The starting design is a 63-residue minibinder that lays one of its strands alongside a strand of its target, a bacterial ChsH2 C-terminal OB-fold domain-containing protein.

Target: MKMELNIYAYKCKRCGHIHYPYKTICKNCGENDHNEFDIVPLPKKGKLLTYTTLYNPPSDYEVPTLALGIVELEGGHRITGQLNIKNPKIGMNVEGKVEVVRKEAYNKHLGMVFYQA

Starting design: DIVIEFPFDFDVKKFPLNKKIYQTLVDEDGNTYDLEGVRDDSGTITFTSKDGTTKVRLIFPNN

Co-folded model of the target and the binder:
């Protein structure tokens, strides 16, 4: 049994507004105490809104091309993630996995990679 | 000019120096773009269509 990796969002306890990435101050109500935020997993299912392919991407990804998309996650939050989709289409249903996406010396960096659902 | 923002947490300093960076993009309406840009040290790389009429910004809010 392997634990599934997650990216986490931050829900303000005072007003319920969800932040990703973390903000030091709640955008909605001004709460600034770190302990007044709940950690919730970012949804992984969504619809592909836009996509792009970069040629000559950042060297720490160690790939010749890098595909990215903006995805509207369940619940309406939009994020950008990497795509591992052969023939992406606008409106396509996608599901993300949290994977190591780049390496810098001994550091491994996690990111969301979307696949066709 | 059309401005499309694409937030992603790149380290802009990891893009190659002294090279044009190319991207192909499909927007929400299904329009396709062939774009080129050059790295700088800002939190943004602007990509421009070859005819100069369309600009796309790749935004790095955490870099």
């Amino acid at each position: 049994m392997k634990m599934e990796l997650n990216i986490y969002a931050y829900k303000c306890k005072r007003c319920g507004h969800i932040h990703y990435p973390y903000k030091t101050i709640c955008k909605n109500c001004g709460e600034n105490d770190h302990n007044e935020f709940d950690i919730v997993p970012l949804p992984k299912k969504g619809k592909l809104l836009t996509y792009t392919t970069l040629y000559n991407p950042p060297s720490d990804y160690e790939v010749p091309t890098l595909a990215l998309g903006i995805v509207e996650l369940e619940g309406g939050h939009r994020i950008t993630g990497q795509l591992n989709i052969k023939n992406p289409k606008i409106g396509m249903n996608v599901e993300g996995k949290v994977e190591v996406v780049r390496k810098e010396a001994y550091n491994k960096h996690l990111g969301m990679v979307f696949y066709q659902a | 000019d059309i401005v499309i923002e694409f937030p992603f947490d790149f380290d802009v300093k990891k893009f190659p120096l002294n090279k044009k960076i190319y991207q192909t993009l499909v927007d929400e309406d299904g329009n396709t773009y062939d774009l080129e840009g050059v790295r700088d040290d800002s939190g943004t790389i602007t990509f421009t269509s070859k005819d100069g009429t369309t600009k796309v910004r790749l935004i790095f809010p955490n870099n």

All structures and binding outcomes here are computed predictions, not laboratory measurements.

The binder's Tyr22, Thr24 and Val26 pair backbone to backbone with the target's Tyr55, Thr53 and Tyr51. Nearby, binder Phe6, Phe8 and Phe10 cover a largely hydrophobic surface around target Leu68.

The first variant combines F8S, D27L and N62W. Binder Phe8 rests on target Tyr61, Leu68, Thr80 and Gly81, while the other two positions make little contact. In predicted binding, this is a large step backward. No reliable pose emerges, plausibly because serine cannot fill the ring's space, though any of the substitutions could contribute.

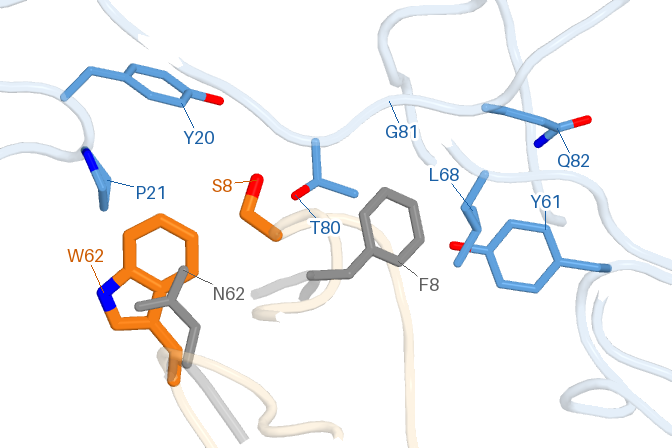
F8S and N62W overlaid on the earlier pose near target Tyr61 and Leu68, with old side chains gray, new ones orange and target residues blue. The close-ups each come from a single predicted structure, whose polar contacts are dashed; the description keeps to bonds found in a majority of the models.

Y22S replaces a binder ring that lies against target Tyr55. It renders the binder far less potent in the model, with no dependable placement. Serine can make the same backbone hydrogen bond, so the ring's packing or its preference for strands probably matters.

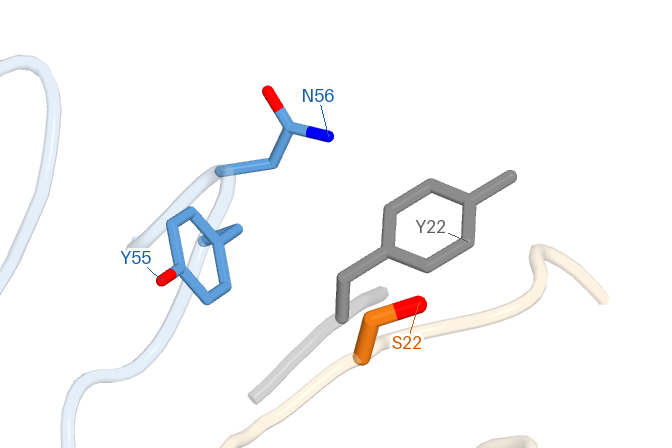
Y22S beside target Tyr55 and Asn56.

Next come F8R, I21L and T24I, changing the ring on target Leu68, a marginal contact near target Asn56 and the partner of target Thr53. This form is predicted to perform far worse than the starting design. Its pose is unresolved, and a charge on the hydrophobic surface is one possible cause.

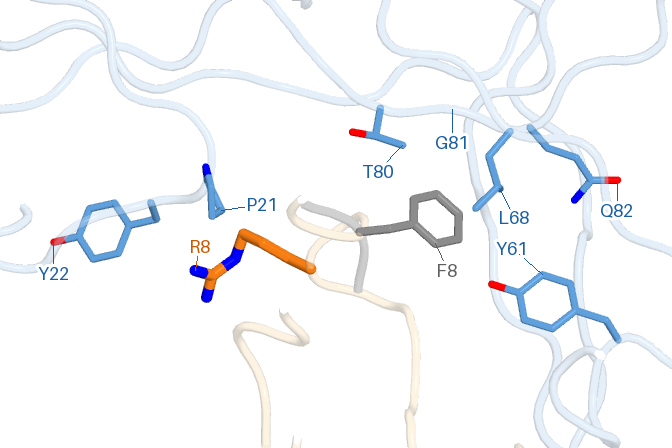
F8R overlaid on the earlier pose near target Tyr61, Leu68 and Thr80.

F10W, F15R and L25I alter two rings touching target Pro58 and a leucine on target Thr52. They yield a binder expected to grip much less firmly. Without a trustworthy pose, the effects of added bulk, charge and branching cannot be separated.

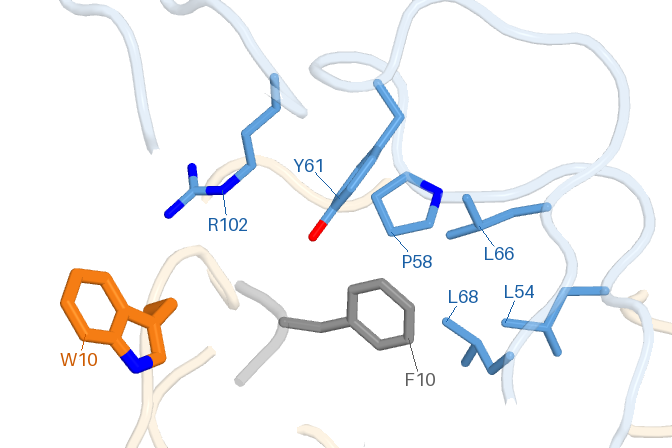
F10W overlaid on the earlier pose among target Leu54, Pro58 and Tyr61.

K14Y, Y22W and D27V replace a lysine salt-bridged to target Glu104, the ring on target Tyr55 and a peripheral aspartate. Predicted binding falls sharply, and no clear pose forms. Losing the charge pair may be part of the cost.

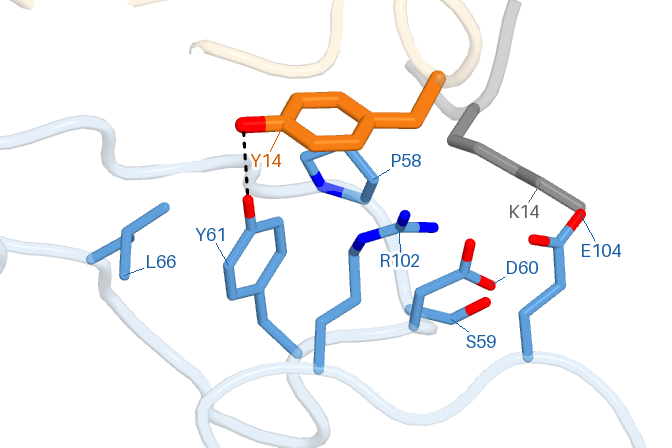
K14Y near target Pro58, Asp60 and Glu104.

F8Q changes only the ring lying on target Tyr61 and Leu68. It leaves the modelled binder less potent and its position uncertain. A flexible, polar amide seems a poor replacement for a flat hydrophobic face.

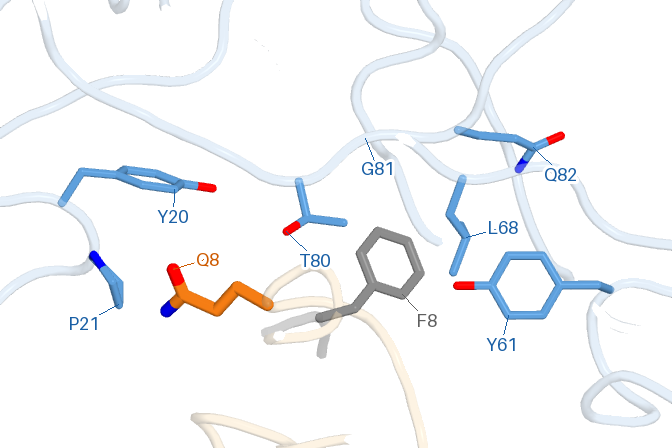
F8Q overlaid on the earlier pose near target Tyr61 and Leu68.

F10M, K20I and L25F change the ring spanning target Leu54, Pro58 and Tyr61, a lysine grazing target Asn56 and the leucine on target Thr52. Predicted performance is on a par with the starting design, which is retained. Binder Met10 keeps target Pro58 and Tyr61, Ile20's backbone bonds to target Asn56, and Phe25 reaches target Thr50. Such gains may offset the ring's lost packing.

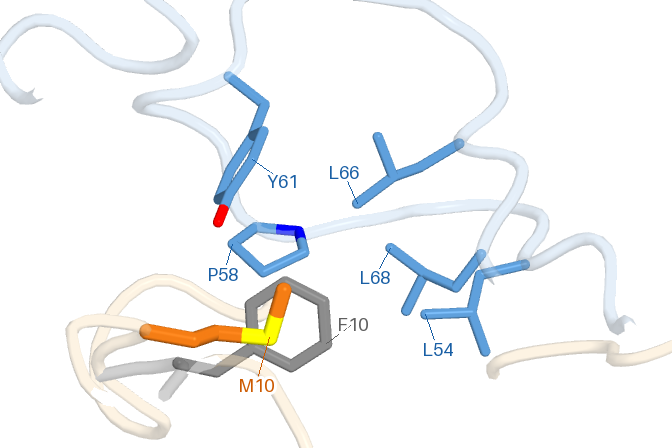
F10M among target Leu54, Pro58 and Tyr61.

F6Y, F15D and Y22Q alter the rings on target Ile70, Pro58 and Tyr55, respectively. The predicted grip is weaker, with no settled pose. Trading two aromatic contacts for polar groups could explain it, but the individual effects are unknown.

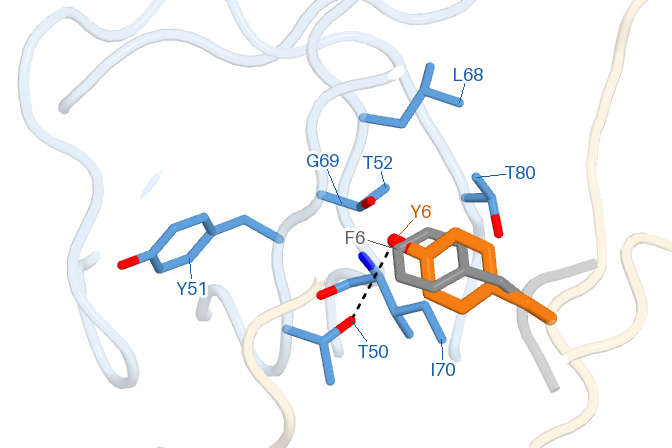
F6Y near target Thr50, Thr52 and Ile70.

L25H replaces the leucine against target Thr52. In predicted binding, it is neither a gain nor a loss, and it is not kept. Binder His25 hydrogen-bonds to the backbone of target Tyr51, perhaps compensating for lost packing.

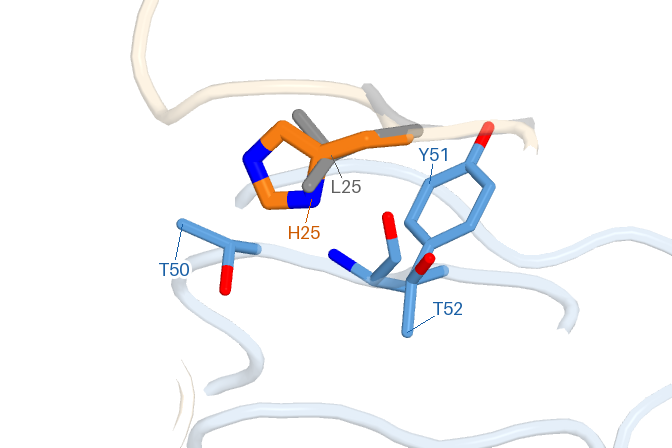
L25H beside target Thr50, Tyr51 and Thr52.

F6Y alone adds a hydroxyl to the ring nestled among target Thr52, Leu68, Ile70 and Thr80. It renders the binder more potent in the prediction and is carried forward. Binder Tyr6 keeps most of that packing while hydrogen-bonding to target Thr50 and the backbone of target Thr50, Tyr51 and Ile70. The site seems to suit a ring with a polar tip, suggesting that F15D, Y22Q or both caused the earlier setback.

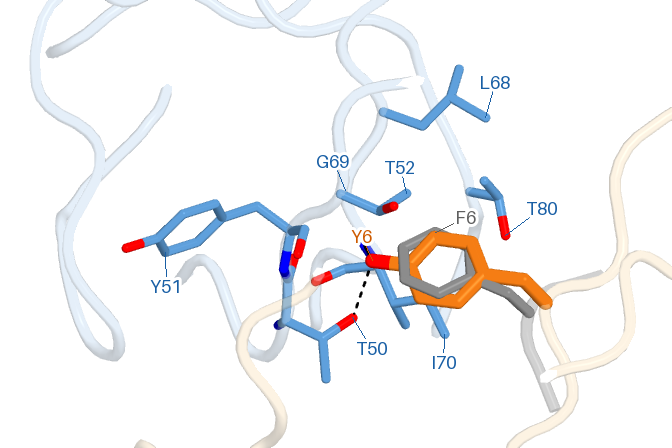
F6Y among target Thr50, Tyr51, Leu68 and Ile70.

I21Y replaces an isoleucine that now touches target Asn56. This form is predicted to perform worse than the best design so far. Binder Tyr21 contacts target Leu54 instead, and binder Tyr6 loses bonds to target Thr50 and Tyr51, so the larger residue may shift the interface.

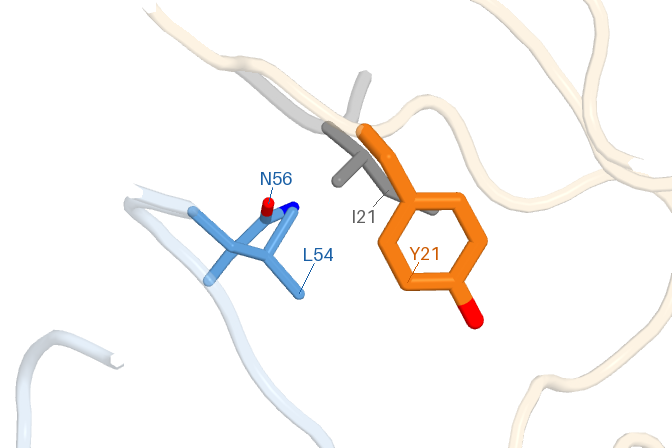
I21Y near target Leu54 and Asn56.

F8L, L25F and E28D change the ring on target Tyr61, the leucine on target Thr52 and a glutamate salt-bridged to target Arg78. The expected grip is much weaker, and no credible pose results. Leucine may cover too little surface, or the shorter aspartate may struggle to reach its partner.

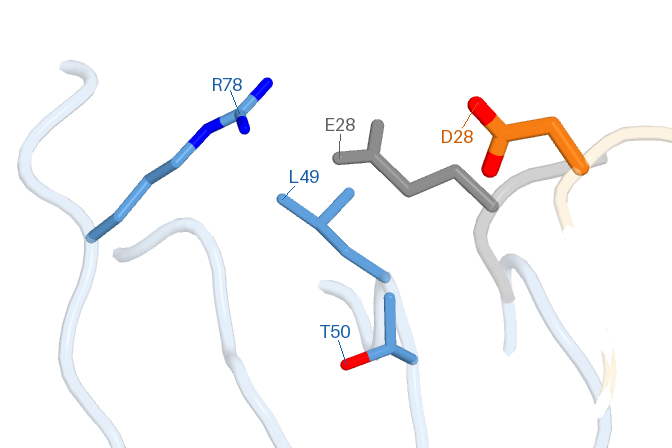
E28D overlaid on the earlier pose near target Leu49, Thr50 and Arg78.

L25M puts an unbranched side chain in place of the leucine on target Thr52. For predicted binding, it is a step backward. Methionine keeps that contact, but binder Tyr6 loses bonds to target Thr50 and Tyr51, hinting at an indirect cost.

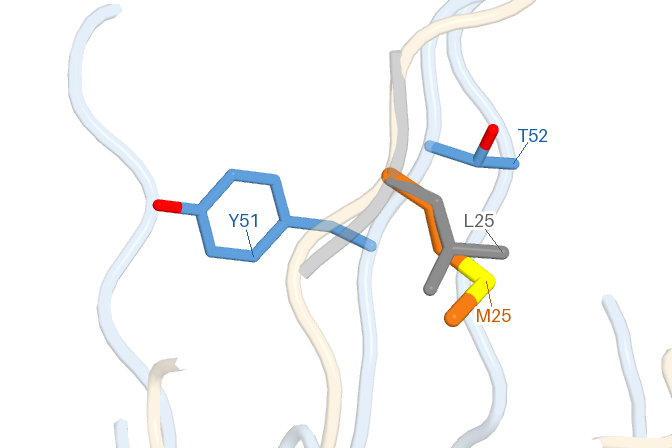
L25M beside target Tyr51 and Thr52.

F10M, I21L and Q23A replace the ring between target Leu54 and Tyr61, the isoleucine on target Asn56 and a glutamine hydrogen-bonded to target Thr52. Together they render the modelled binder far more potent, and all three are carried forward.

Binder Met10 lies against target Pro58, Asp60, Tyr61 and Arg102, Leu21 stays on target Asn56, and Ala23 touches target Leu54. Binder Tyr6 now bonds to target Thr52, giving up bonds to target Thr50 and Tyr51, and the backbone of binder Asp9 bonds to target Arg102. Alanine may leave room for the tyrosine while methionine adapts to the target's surface, but no single substitution can take the credit.

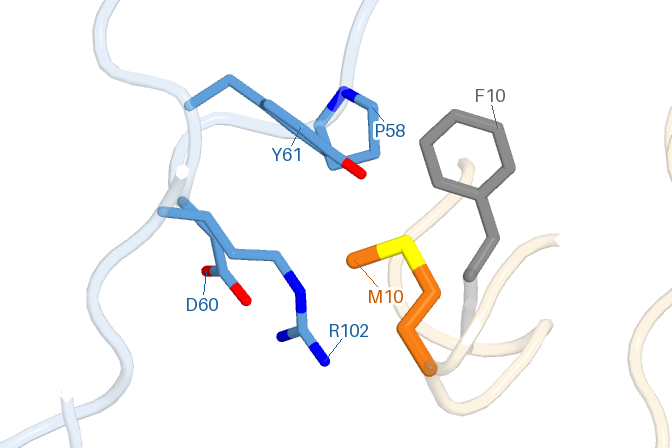
F10M near target Pro58, Asp60, Tyr61 and Arg102, with the old binder overlaid on the new pose.

P7Q, F15G and V26I change a proline skimming target Thr80, the ring on target Pro58 and a valine against target Tyr51 and Ile90. Predicted performance is far below the best design so far, with no reliable pose. Removing proline and introducing glycine might loosen the binder, besides costing a ring contact.

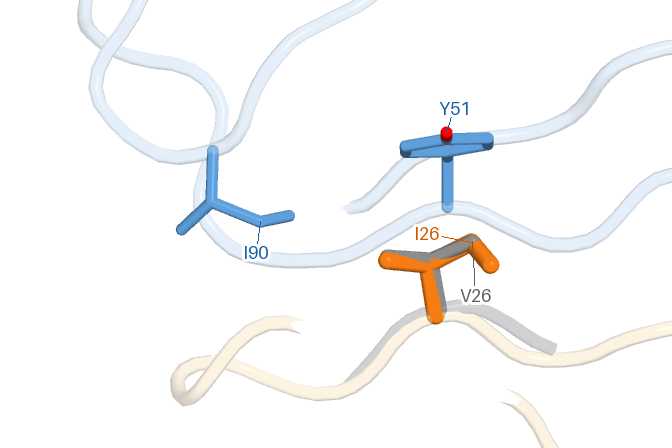
V26I beside target Tyr51 and Ile90.

M10Q swaps the methionine on target Pro58 and Tyr61 for a polar residue of similar length. It yields a binder expected to grip less firmly. Binder Gln10 hydrogen-bonds to target Asp60 but leaves target Tyr61, suggesting that hydrophobic packing is worth more here.

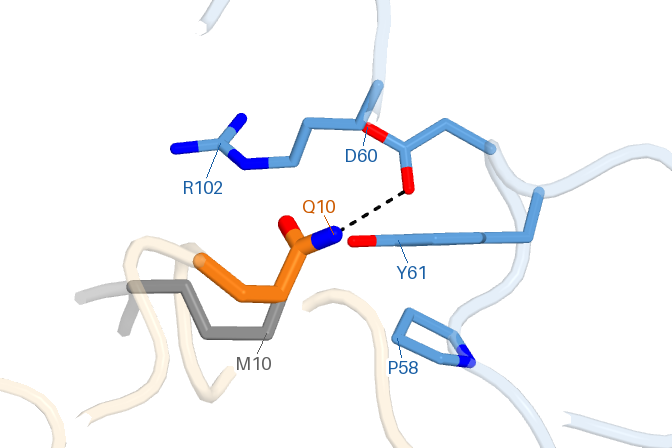
M10Q among target Pro58, Asp60, Tyr61 and Arg102.

L21T, A23L and T24Q alter strand residues touching target Asn56, Leu54 and Tyr55, respectively. In computed binding, this is a large step backward. Binder Gln24 preserves the strand pairing and Thr21 bonds to the backbone of target Asn56. Binder Leu23 now touches target Thr52, and binder Tyr6 loses its bond there. Crowding is a plausible cause, though the substitutions are not tested separately.

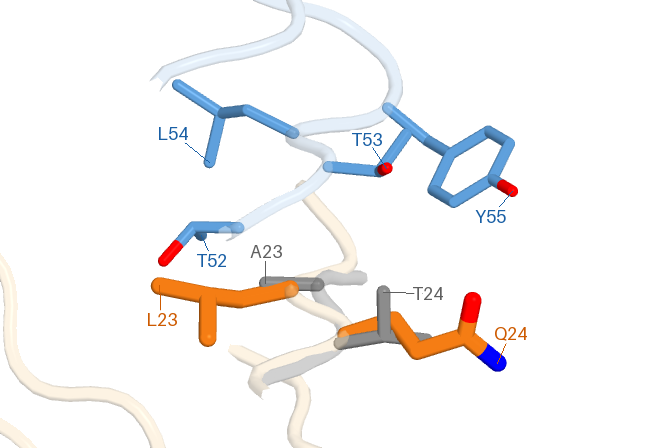
T24Q and A23L along target Thr52, Thr53, Leu54 and Tyr55.

The best design overall carries F6Y, F10M, I21L and Q23A. Its interface is modelled with confidence, and it is predicted to bind far better than the start.

Final design: DIVIEYPFDMDVKKFPLNKKLYATLVDEDGNTYDLEGVRDDSGTITFTSKDGTTKVRLIFPNN

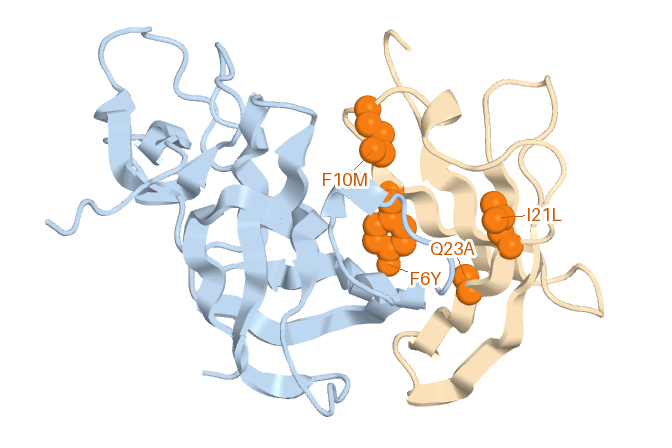
The final complex, with the target pale blue, the binder pale orange and the changed side chains as orange spheres.

For this target, the predictions favor a binder strand that pairs with the target's Tyr51 to Tyr55 stretch through positions 22, 24 and 26, flanked by hydrophobic side chains. The clearest preferences on the binder are tyrosine at 6, for packing plus hydrogen bonding, aromatic rings at 8 and 22, and methionine over glutamine at 10. Leucine at 21 and a small residue at 23 have support only in combination, as does keeping binder Phe15 and the salt bridges from binder Lys14 and Glu28. The predictions argue against polar replacements at 8 and 10, serine at 22, tyrosine at 21, methionine at 25 and, more tentatively, bulk at 23 that competes with binder Tyr6 for target Thr52.